# Reading an Interface Mutation by Mutation: A Minibinder on a PRC-Barrel Protein

The target is PRC-barrel domain-containing protein.

Target sequence: MPKKNDKSKESASIMAELYELSVPGQLIGKEVIDASARKIGVVRNVKLTFPPAKINVIIKGLDVEFQLPMDSISTVGGVVQLKEAIKQAEELEIRDIVRLREEIAREISSYLS

Starting binder sequence, 63 residues: SAFERLKRALKEATEEIERIAREITEEEPEETARELRRILEKHLRAEGLTGMIIRITIKEAEQ

Every structure and every ranking below comes from computation, and none has been tested at the bench.

## The binder's C-terminal tail

Trial 1. Residue 61 of the binder lies in the loop that follows its strand. What does the single mutation A61S do to the starting design, which is the first incumbent?

Prediction: A61S ranks about level with the incumbent, which stays in place. In the starting design, the binder's A61 packs against the target's S11. The serine makes only marginal contact with that residue. Both side chains are small, so little surface changes hands, which probably explains why the ranking hardly moves.

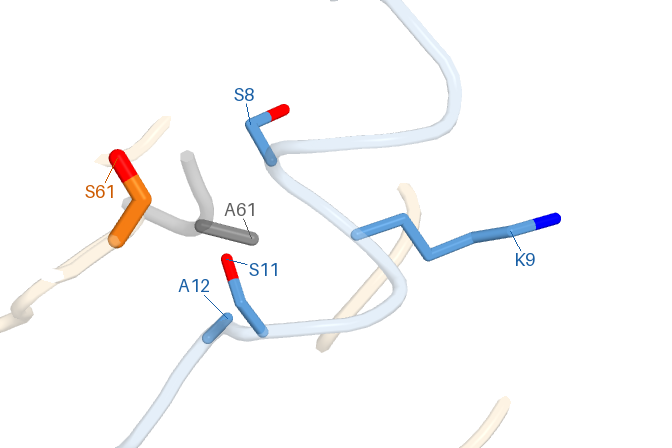
Binder mutation A61S in close-up, with the old side chain in gray, the new one in orange and target residues S8, K9, S11 and A12 in blue. The close-ups each come from a single predicted structure, whose polar contacts are dashed; the text goes by what most predictions agree on, which may be fewer bonds.

## The binder's strand and second helix

Trial 2. Three mutations arrive together: L40K in the binder's second helix, and M52L and I53V side by side in its strand. How does the trio compare with the starting design?

Prediction: it ranks far worse, and the incumbent is kept. The binder's L40 only grazes the target's A16 and L48, and K40 has no lasting contact at all. M52 packs on L18 and E20 of the target, whereas L52 keeps only L18. V53 retains its backbone H-bond to Y19 and its packing on L21, but loses the side-chain packing on Y19 and L112. Elsewhere, the binder's F3, L6 and L10 each give up a contact, while I54 gains one with L18. A likely theme is lost nonpolar surface, though the trial cannot say which mutation costs most.

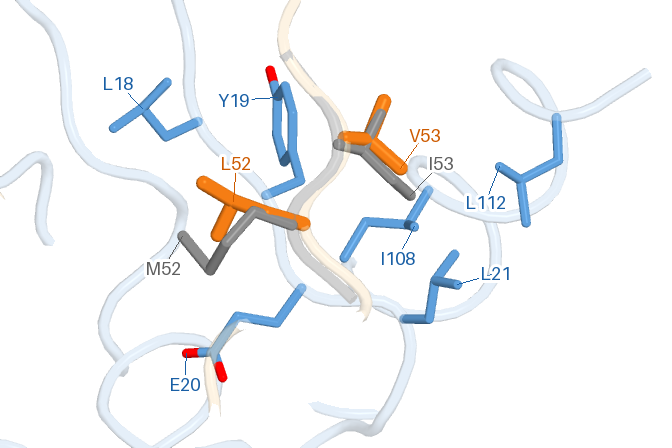
Binder mutations I53V and M52L in close-up, with target residues L18, Y19, E20, L21, I108 and L112.

Trial 3. Again from the starting design, R22D changes the first helix while M52W and I56V change the strand. Is this set advantageous, tolerated or damaging?

Prediction: it is advantageous. The design ranks better and becomes the new incumbent, so D22, W52 and V56 are carried forward. Where M52 packs on the target's L18 and E20, W52 covers those two and also Y19 and I28. The smaller V56 gives up I56's packing on A16 for light touches on I14, M15 and A16. Residue 22 has no lasting target contact before or after, and the binder's I54 now packs on L18. The broad aromatic surface of tryptophan may help on this patch, but the gain belongs to the set, since no mutation is tested alone here.

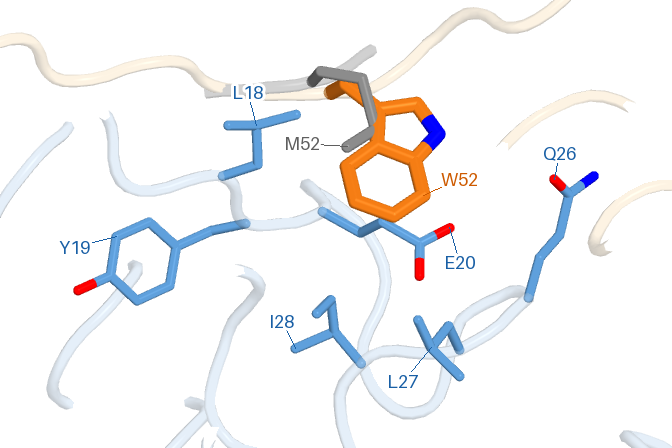
Binder mutation M52W in close-up, with target residues L18, Y19, E20, Q26, L27 and I28.

## The tail and the second helix

Trial 4. Residue 62 is next to last in the binder. What follows from reversing its charge with E62K?

Prediction: the mutation is tolerated, with no real change in rank, and the incumbent stays. E62 makes only a slight contact with the target's K9, and K62 makes none that lasts. With so little interaction to lose, even a charge reversal probably has little to act on.

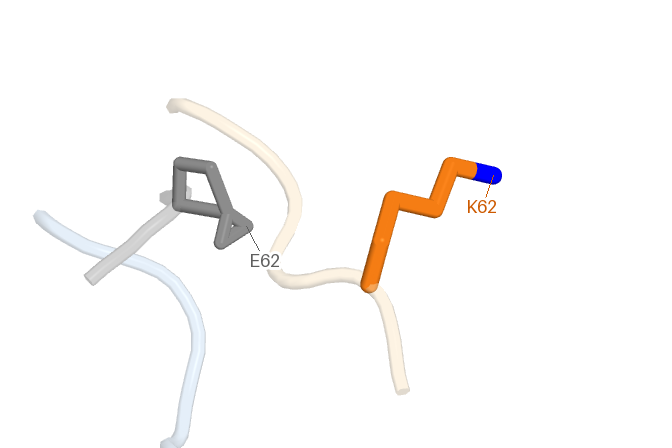
Binder mutation E62K in close-up, with the old binder laid onto the new pose and no target residue near enough to be drawn.

Trial 5. Two positions earlier in the same loop, E60Q removes a negative charge but keeps a similar size. Does the ranking respond?

Prediction: hardly at all; the two designs are about equal and the incumbent remains. Glutamate and glutamine alike lightly touch the target's S11 and A12. The unchanged contacts suggest that the charge at residue 60 matters little here.

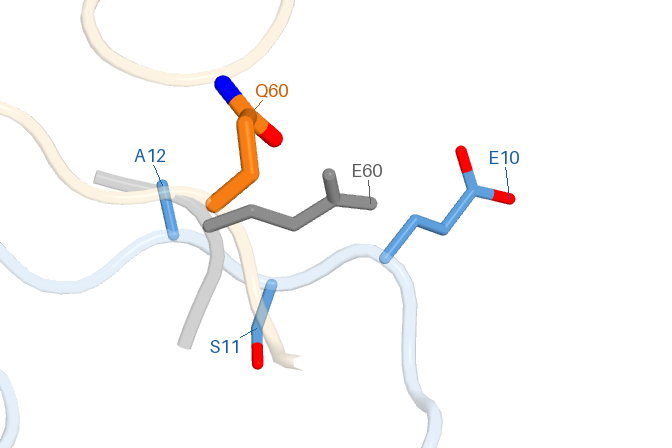
Binder mutation E60Q in close-up, with target residues E10, S11 and A12.

Trial 6. L36F enlarges a side chain in the second helix, while A61S and E62V alter the tail. Where does the combination land?

Prediction: predicted affinity neither rises nor falls noticeably, so the incumbent holds. F36 keeps L36's packing on the target's I14 and adds F50. In the tail, S61 preserves the backbone H-bond to S11 and also packs on it, while V62 loses the faint contact with K9. Around F50 the binder's first helix rearranges: A21 and E18 now pack on it, T14 moves from F50 to A53, and E18 loses its side-chain H-bond to the backbone of A53. These gains and losses may offset one another, which would fit the level result.

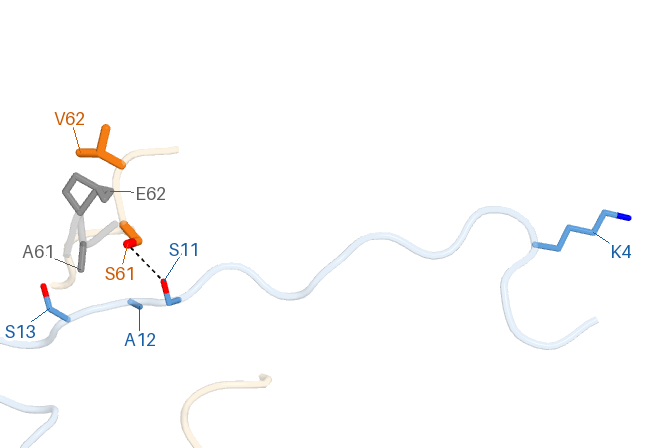
Binder mutations A61S and E62V in close-up, with target residues K4, S11, A12 and S13.

## The start of the first helix and residue 52

Trial 7. A2D and F3Y sit at the start of the binder's first helix, and W52R replaces the tryptophan in its strand. Can the incumbent absorb all three?

Prediction: no, the trio is damaging and ranks far worse, so it is set aside. D2 loses A2's packing on the target's Q26, while Y3 keeps all of F3's partners: L27, M70, I73 and V76. R52 forms a salt bridge with E20 and still packs on it, but the contacts with L18, Y19 and I28 disappear. The binder's R55 also gains a salt bridge, with E17. Swapping a large aromatic for a charged side chain on a mostly nonpolar patch is a plausible cost that new salt bridges do not repay, though A2D and F3Y may share the blame.

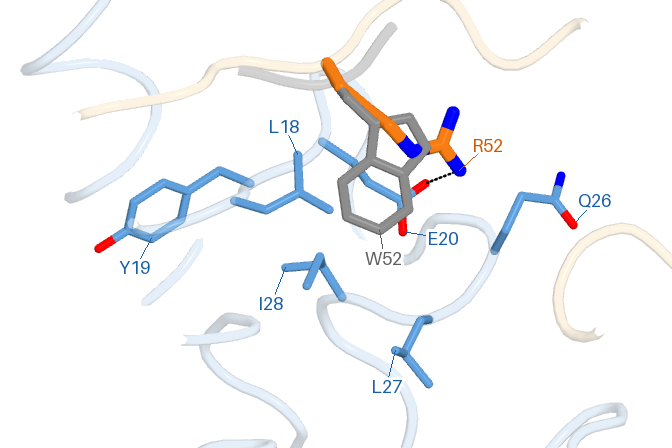
Binder mutation W52R in close-up, with target residues L18, Y19, E20, Q26, L27 and I28.

Trial 8. Now W52F trims the same tryptophan to a smaller aromatic, K59R exchanges one positive residue for another near the strand's end, and A61P puts proline in the tail. What is the effect?

Prediction: the set is tolerated, ranking about even with the incumbent, which is retained. F52 still packs on the target's L18 and E20 but not on Y19 or I28. R59 keeps the backbone H-bond to S13. P61 loses the backbone H-bond to S11, yet packs on E10, S11 and A12. In the first helix, L6 gains L27, and L10 trades L48 for L18. Phenylalanine remains nonpolar and aromatic, which may be enough at residue 52.

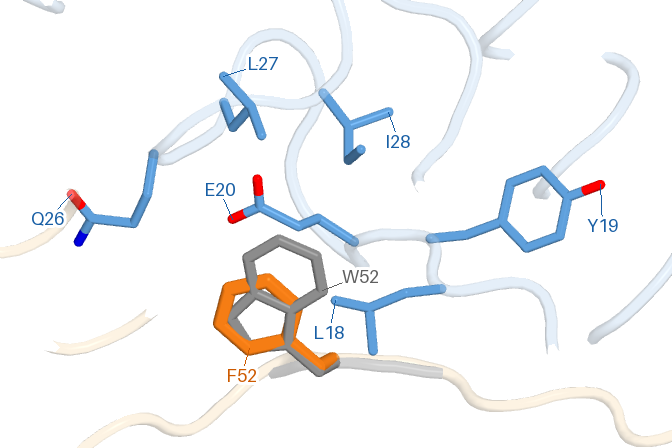
Binder mutation W52F in close-up, with target residues L18, Y19, E20, Q26, L27 and I28.

## The nonpolar face of the first helix

Trial 9. L10A and K11P are neighbors in the middle of the binder's first helix, and I58A is in the strand. How much can be trimmed here?

Prediction: not this much; predicted affinity decreases sharply and the incumbent stays. L10 packs on the target's L48, I55 and M70, but A10 reaches only I55. P11 packs on I55, which K11 merely brushes. A58 loses I58's firm packing on I14, keeping light contact with S13 and I14. R55 gains a salt bridge with E17, without rescuing the ranking. Lost nonpolar bulk at residues 10 and 58 is a reasonable suspect, but proline also tends to disrupt helices, and the three effects are not separated.

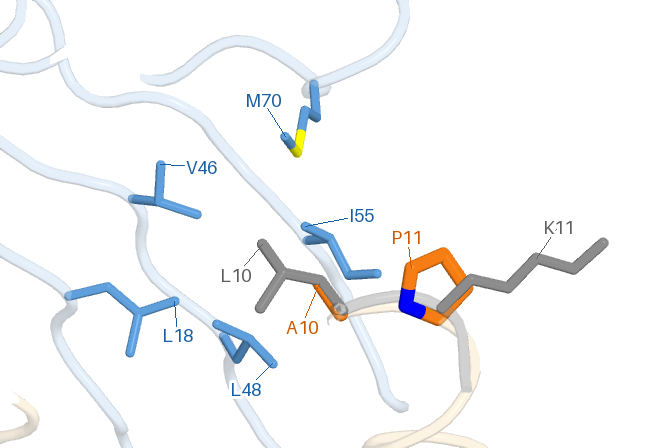
Binder mutations L10A and K11P in close-up, with target residues L18, V46, L48, I55 and M70.

## The middle of the strand

Trial 10. E26D shortens an acidic residue in the first helix, R55K changes a positive residue in the strand, and E62M alters the tail. Does anything shift?

Prediction: very little; the design ranks alongside the incumbent and does not replace it. D26 loses E26's packing on the target's A12, and M62 loses the slight touch on K9. K55 keeps the backbone H-bond to E17 and the packing on Y111, but gives up Y19. The surviving backbone H-bond may help explain why residue 55 accepts the change.

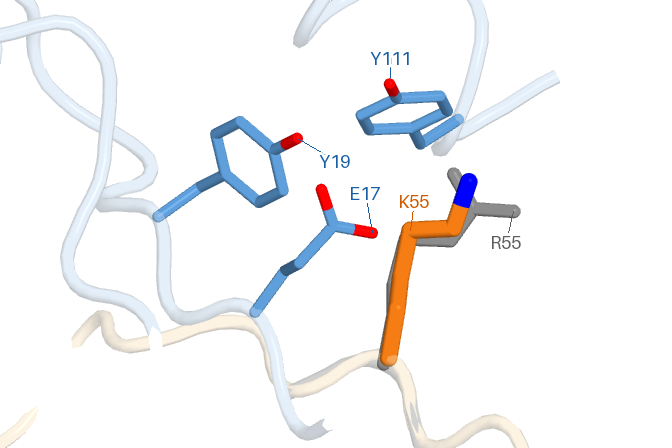
Binder mutation R55K in close-up, with target residues E17, Y19 and Y111.

Trial 11. This time R55Q removes the positive charge altogether, alongside E26K in the first helix and A61S in the tail. Is the charge missed?

Prediction: apparently not, since the set is tolerated at about the incumbent's rank; the incumbent continues. Q55 retains every listed contact of R55: the backbone H-bond to the target's E17 and the packing on Y19 and Y111. K26 loses the packing on A12, and S61 keeps its backbone H-bond to S11. A polar, uncharged side chain seems sufficient at residue 55.

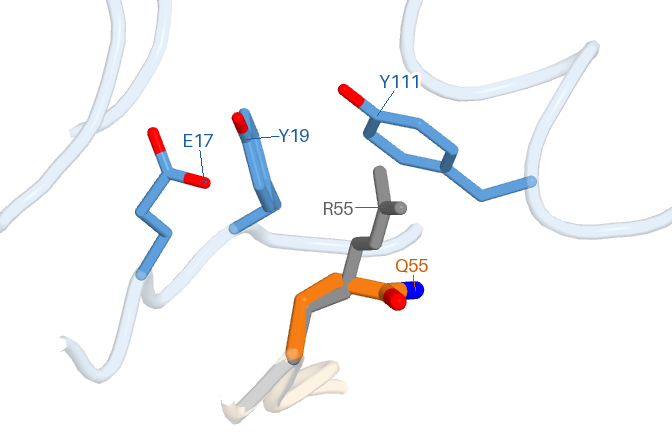
Binder mutation R55Q in close-up, with target residues E17, Y19 and Y111.

## The first helix and its neighbors

Trial 12. T14A shortens a side chain in the first helix, with K59R in the strand and E62G in the tail. What does the ranking do?

Prediction: it stays essentially flat, and so does the choice of incumbent. A14 still packs on the target's F50 but loses I55, while the binder's E18 adds packing on F50. R59 keeps its backbone H-bond to S13, and G62 has no lasting contact. The methyl group of alanine may supply enough nonpolar surface to stay against F50.

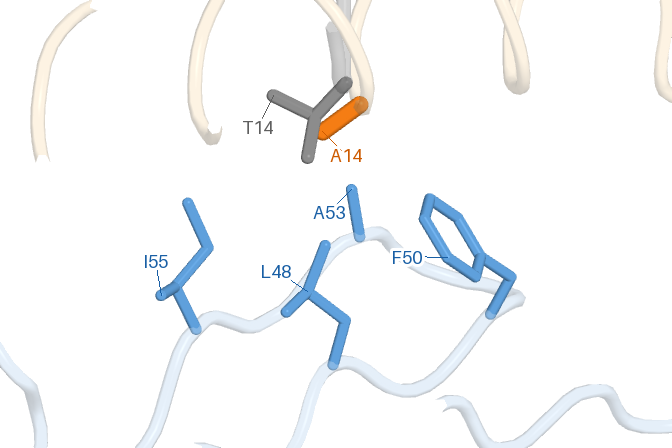
Binder mutation T14A in close-up, with target residues L48, F50, A53 and I55.

Trial 13. W52F returns in new company: E26K in the first helix and E62S in the tail. Does the change of partners matter?

Prediction: no clear difference appears, and the incumbent is unchanged. F52 again packs on the target's L18 and E20 without Y19 or I28. K26 loses A12, S62 loses the light touch on K9, and the binder's L10 gains L18. As before, a smaller aromatic seems acceptable at residue 52.

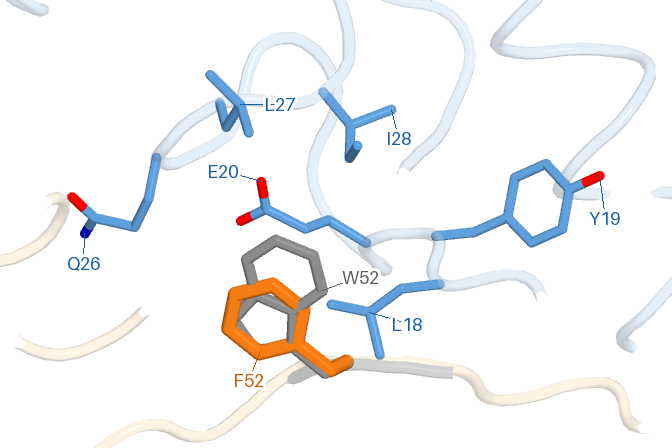
Binder mutation W52F in close-up, with target residues L18, Y19, E20, Q26, L27 and I28.

Trial 14. L10I, made alone, changes the shape of a nonpolar side chain while keeping its size. Is the exact shape important?

Prediction: seemingly not; L10I is tolerated, with the incumbent still in place. I10 keeps the target's L48, I55 and M70 and adds L18. Nearby, the binder's T14 loses I55 and E18 loses its side-chain H-bond to the backbone of A53. Equal nonpolar bulk probably accounts for the tolerance.

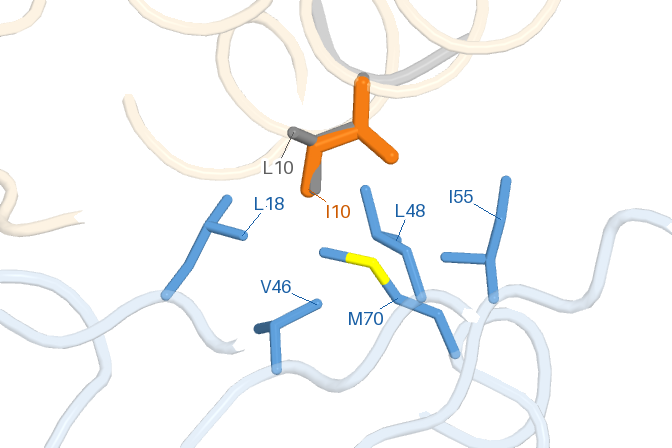
Binder mutation L10I in close-up, with target residues L18, V46, L48, I55 and M70.

## Residues 60 and 62

Trial 15. E62W puts a very large aromatic near the end of the binder. Can size create a contact here?

Prediction: it does not, and the design ranks about the same as the incumbent, which is kept. E62's slight contact with the target's K9 goes, and W62 finds no lasting partner. Bulk probably adds little where no target surface is within steady reach.

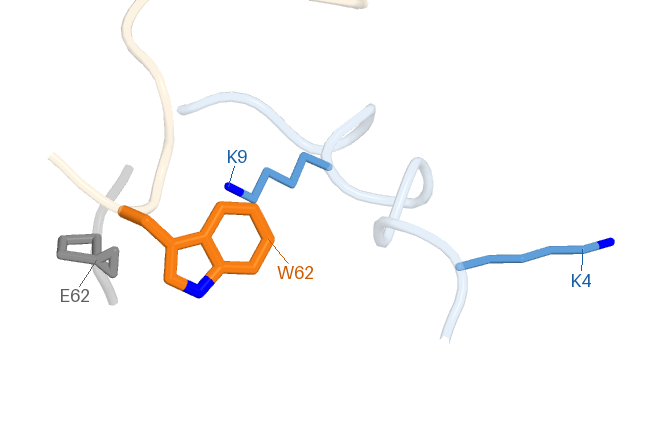
Binder mutation E62W in close-up, with target residues K4 and K9.

Trial 16. E60K reverses a charge in the same loop. Does this matter more than neutralizing it?

Prediction: no; the mutation is tolerated and the incumbent stands. K60 touches the target's S11 and A12 as lightly as E60 does. Such a marginal contact is probably insensitive to charge.

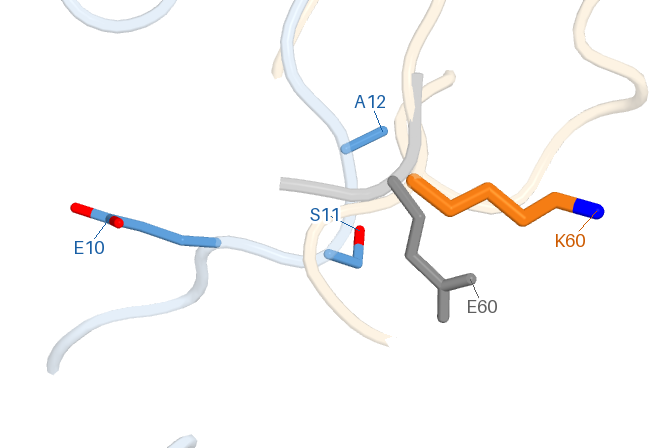
Binder mutation E60K in close-up, with target residues E10, S11 and A12.

## The far end of the first helix

Trial 17. A21F replaces a small side chain with a large aromatic one, and nothing else changes. What does the added size bring?

Prediction: it is advantageous; the design ranks better and becomes the new incumbent. A21 has no lasting target contact, whereas F21 packs on the target's I14, F50 and P51. The binder's L6 loses its packing on M70. Because the mutation is made alone, the gain can be assigned to it, and the new nonpolar contact is the likely reason.

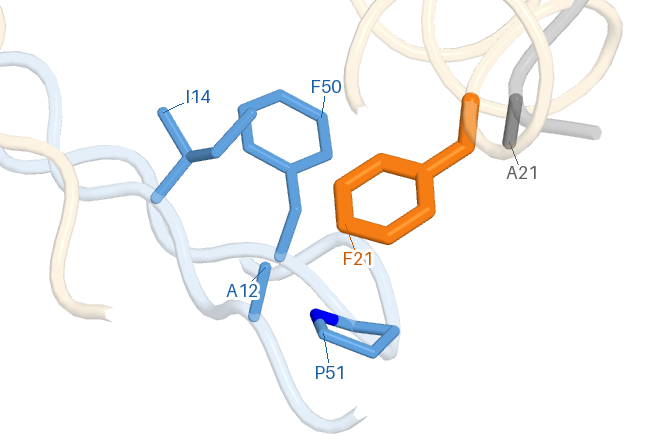
Binder mutation A21F in close-up, with target residues A12, I14, F50 and P51.

## The whole complex

The last incumbent is the overall best. It ranks better than the starting design and differs from it by A21F, R22D, M52W and I56V.

Final binder sequence: SAFERLKRALKEATEEIERIFDEITEEEPEETARELRRILEKHLRAEGLTGWIIRVTIKEAEQ

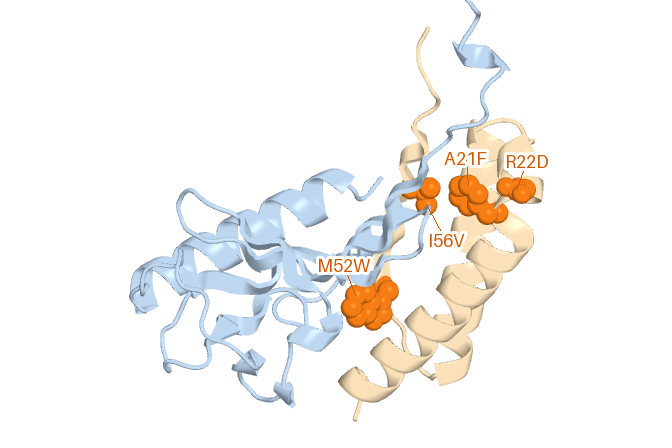
The whole final complex, with the target in pale blue, the binder in pale orange and the side chains that differ from the start as orange spheres.

## What this target wants from a binder

The predictions favor a nonpolar first helix laid against the target's L48, F50, I55 and M70. Residue 10 accepts leucine or isoleucine; alanine appears only in a damaging set, so cutting its bulk is a risk rather than a proven fault. Residue 21 gives the clearest lesson: a large aromatic there gains I14, F50 and P51, and ranks better on its own. Residue 14 tolerates alanine in company.

In the strand, residue 52 suits an aromatic facing L18 and E20. Tryptophan arrives in an advantageous set and phenylalanine is tolerated twice, while leucine and arginine each appear in sets that rank far worse. The strand's backbone H-bonds to M15, E17 and Y19 are worth preserving, though they do not guarantee a good ranking. Residue 55 needs no positive charge, since lysine and glutamine are both tolerated in sets.

The tail is permissive: residues 60 and 62 accept changes of charge, and residue 62 accepts changes of size as well, with little effect. Effort is better spent on nonpolar contacts. The changes to avoid, with the doubt that comes from grouped mutations, are a charge at residue 40 or 52, lost bulk at residues 10 and 58, and proline within the first helix. A new salt bridge should not be expected to repay lost nonpolar packing.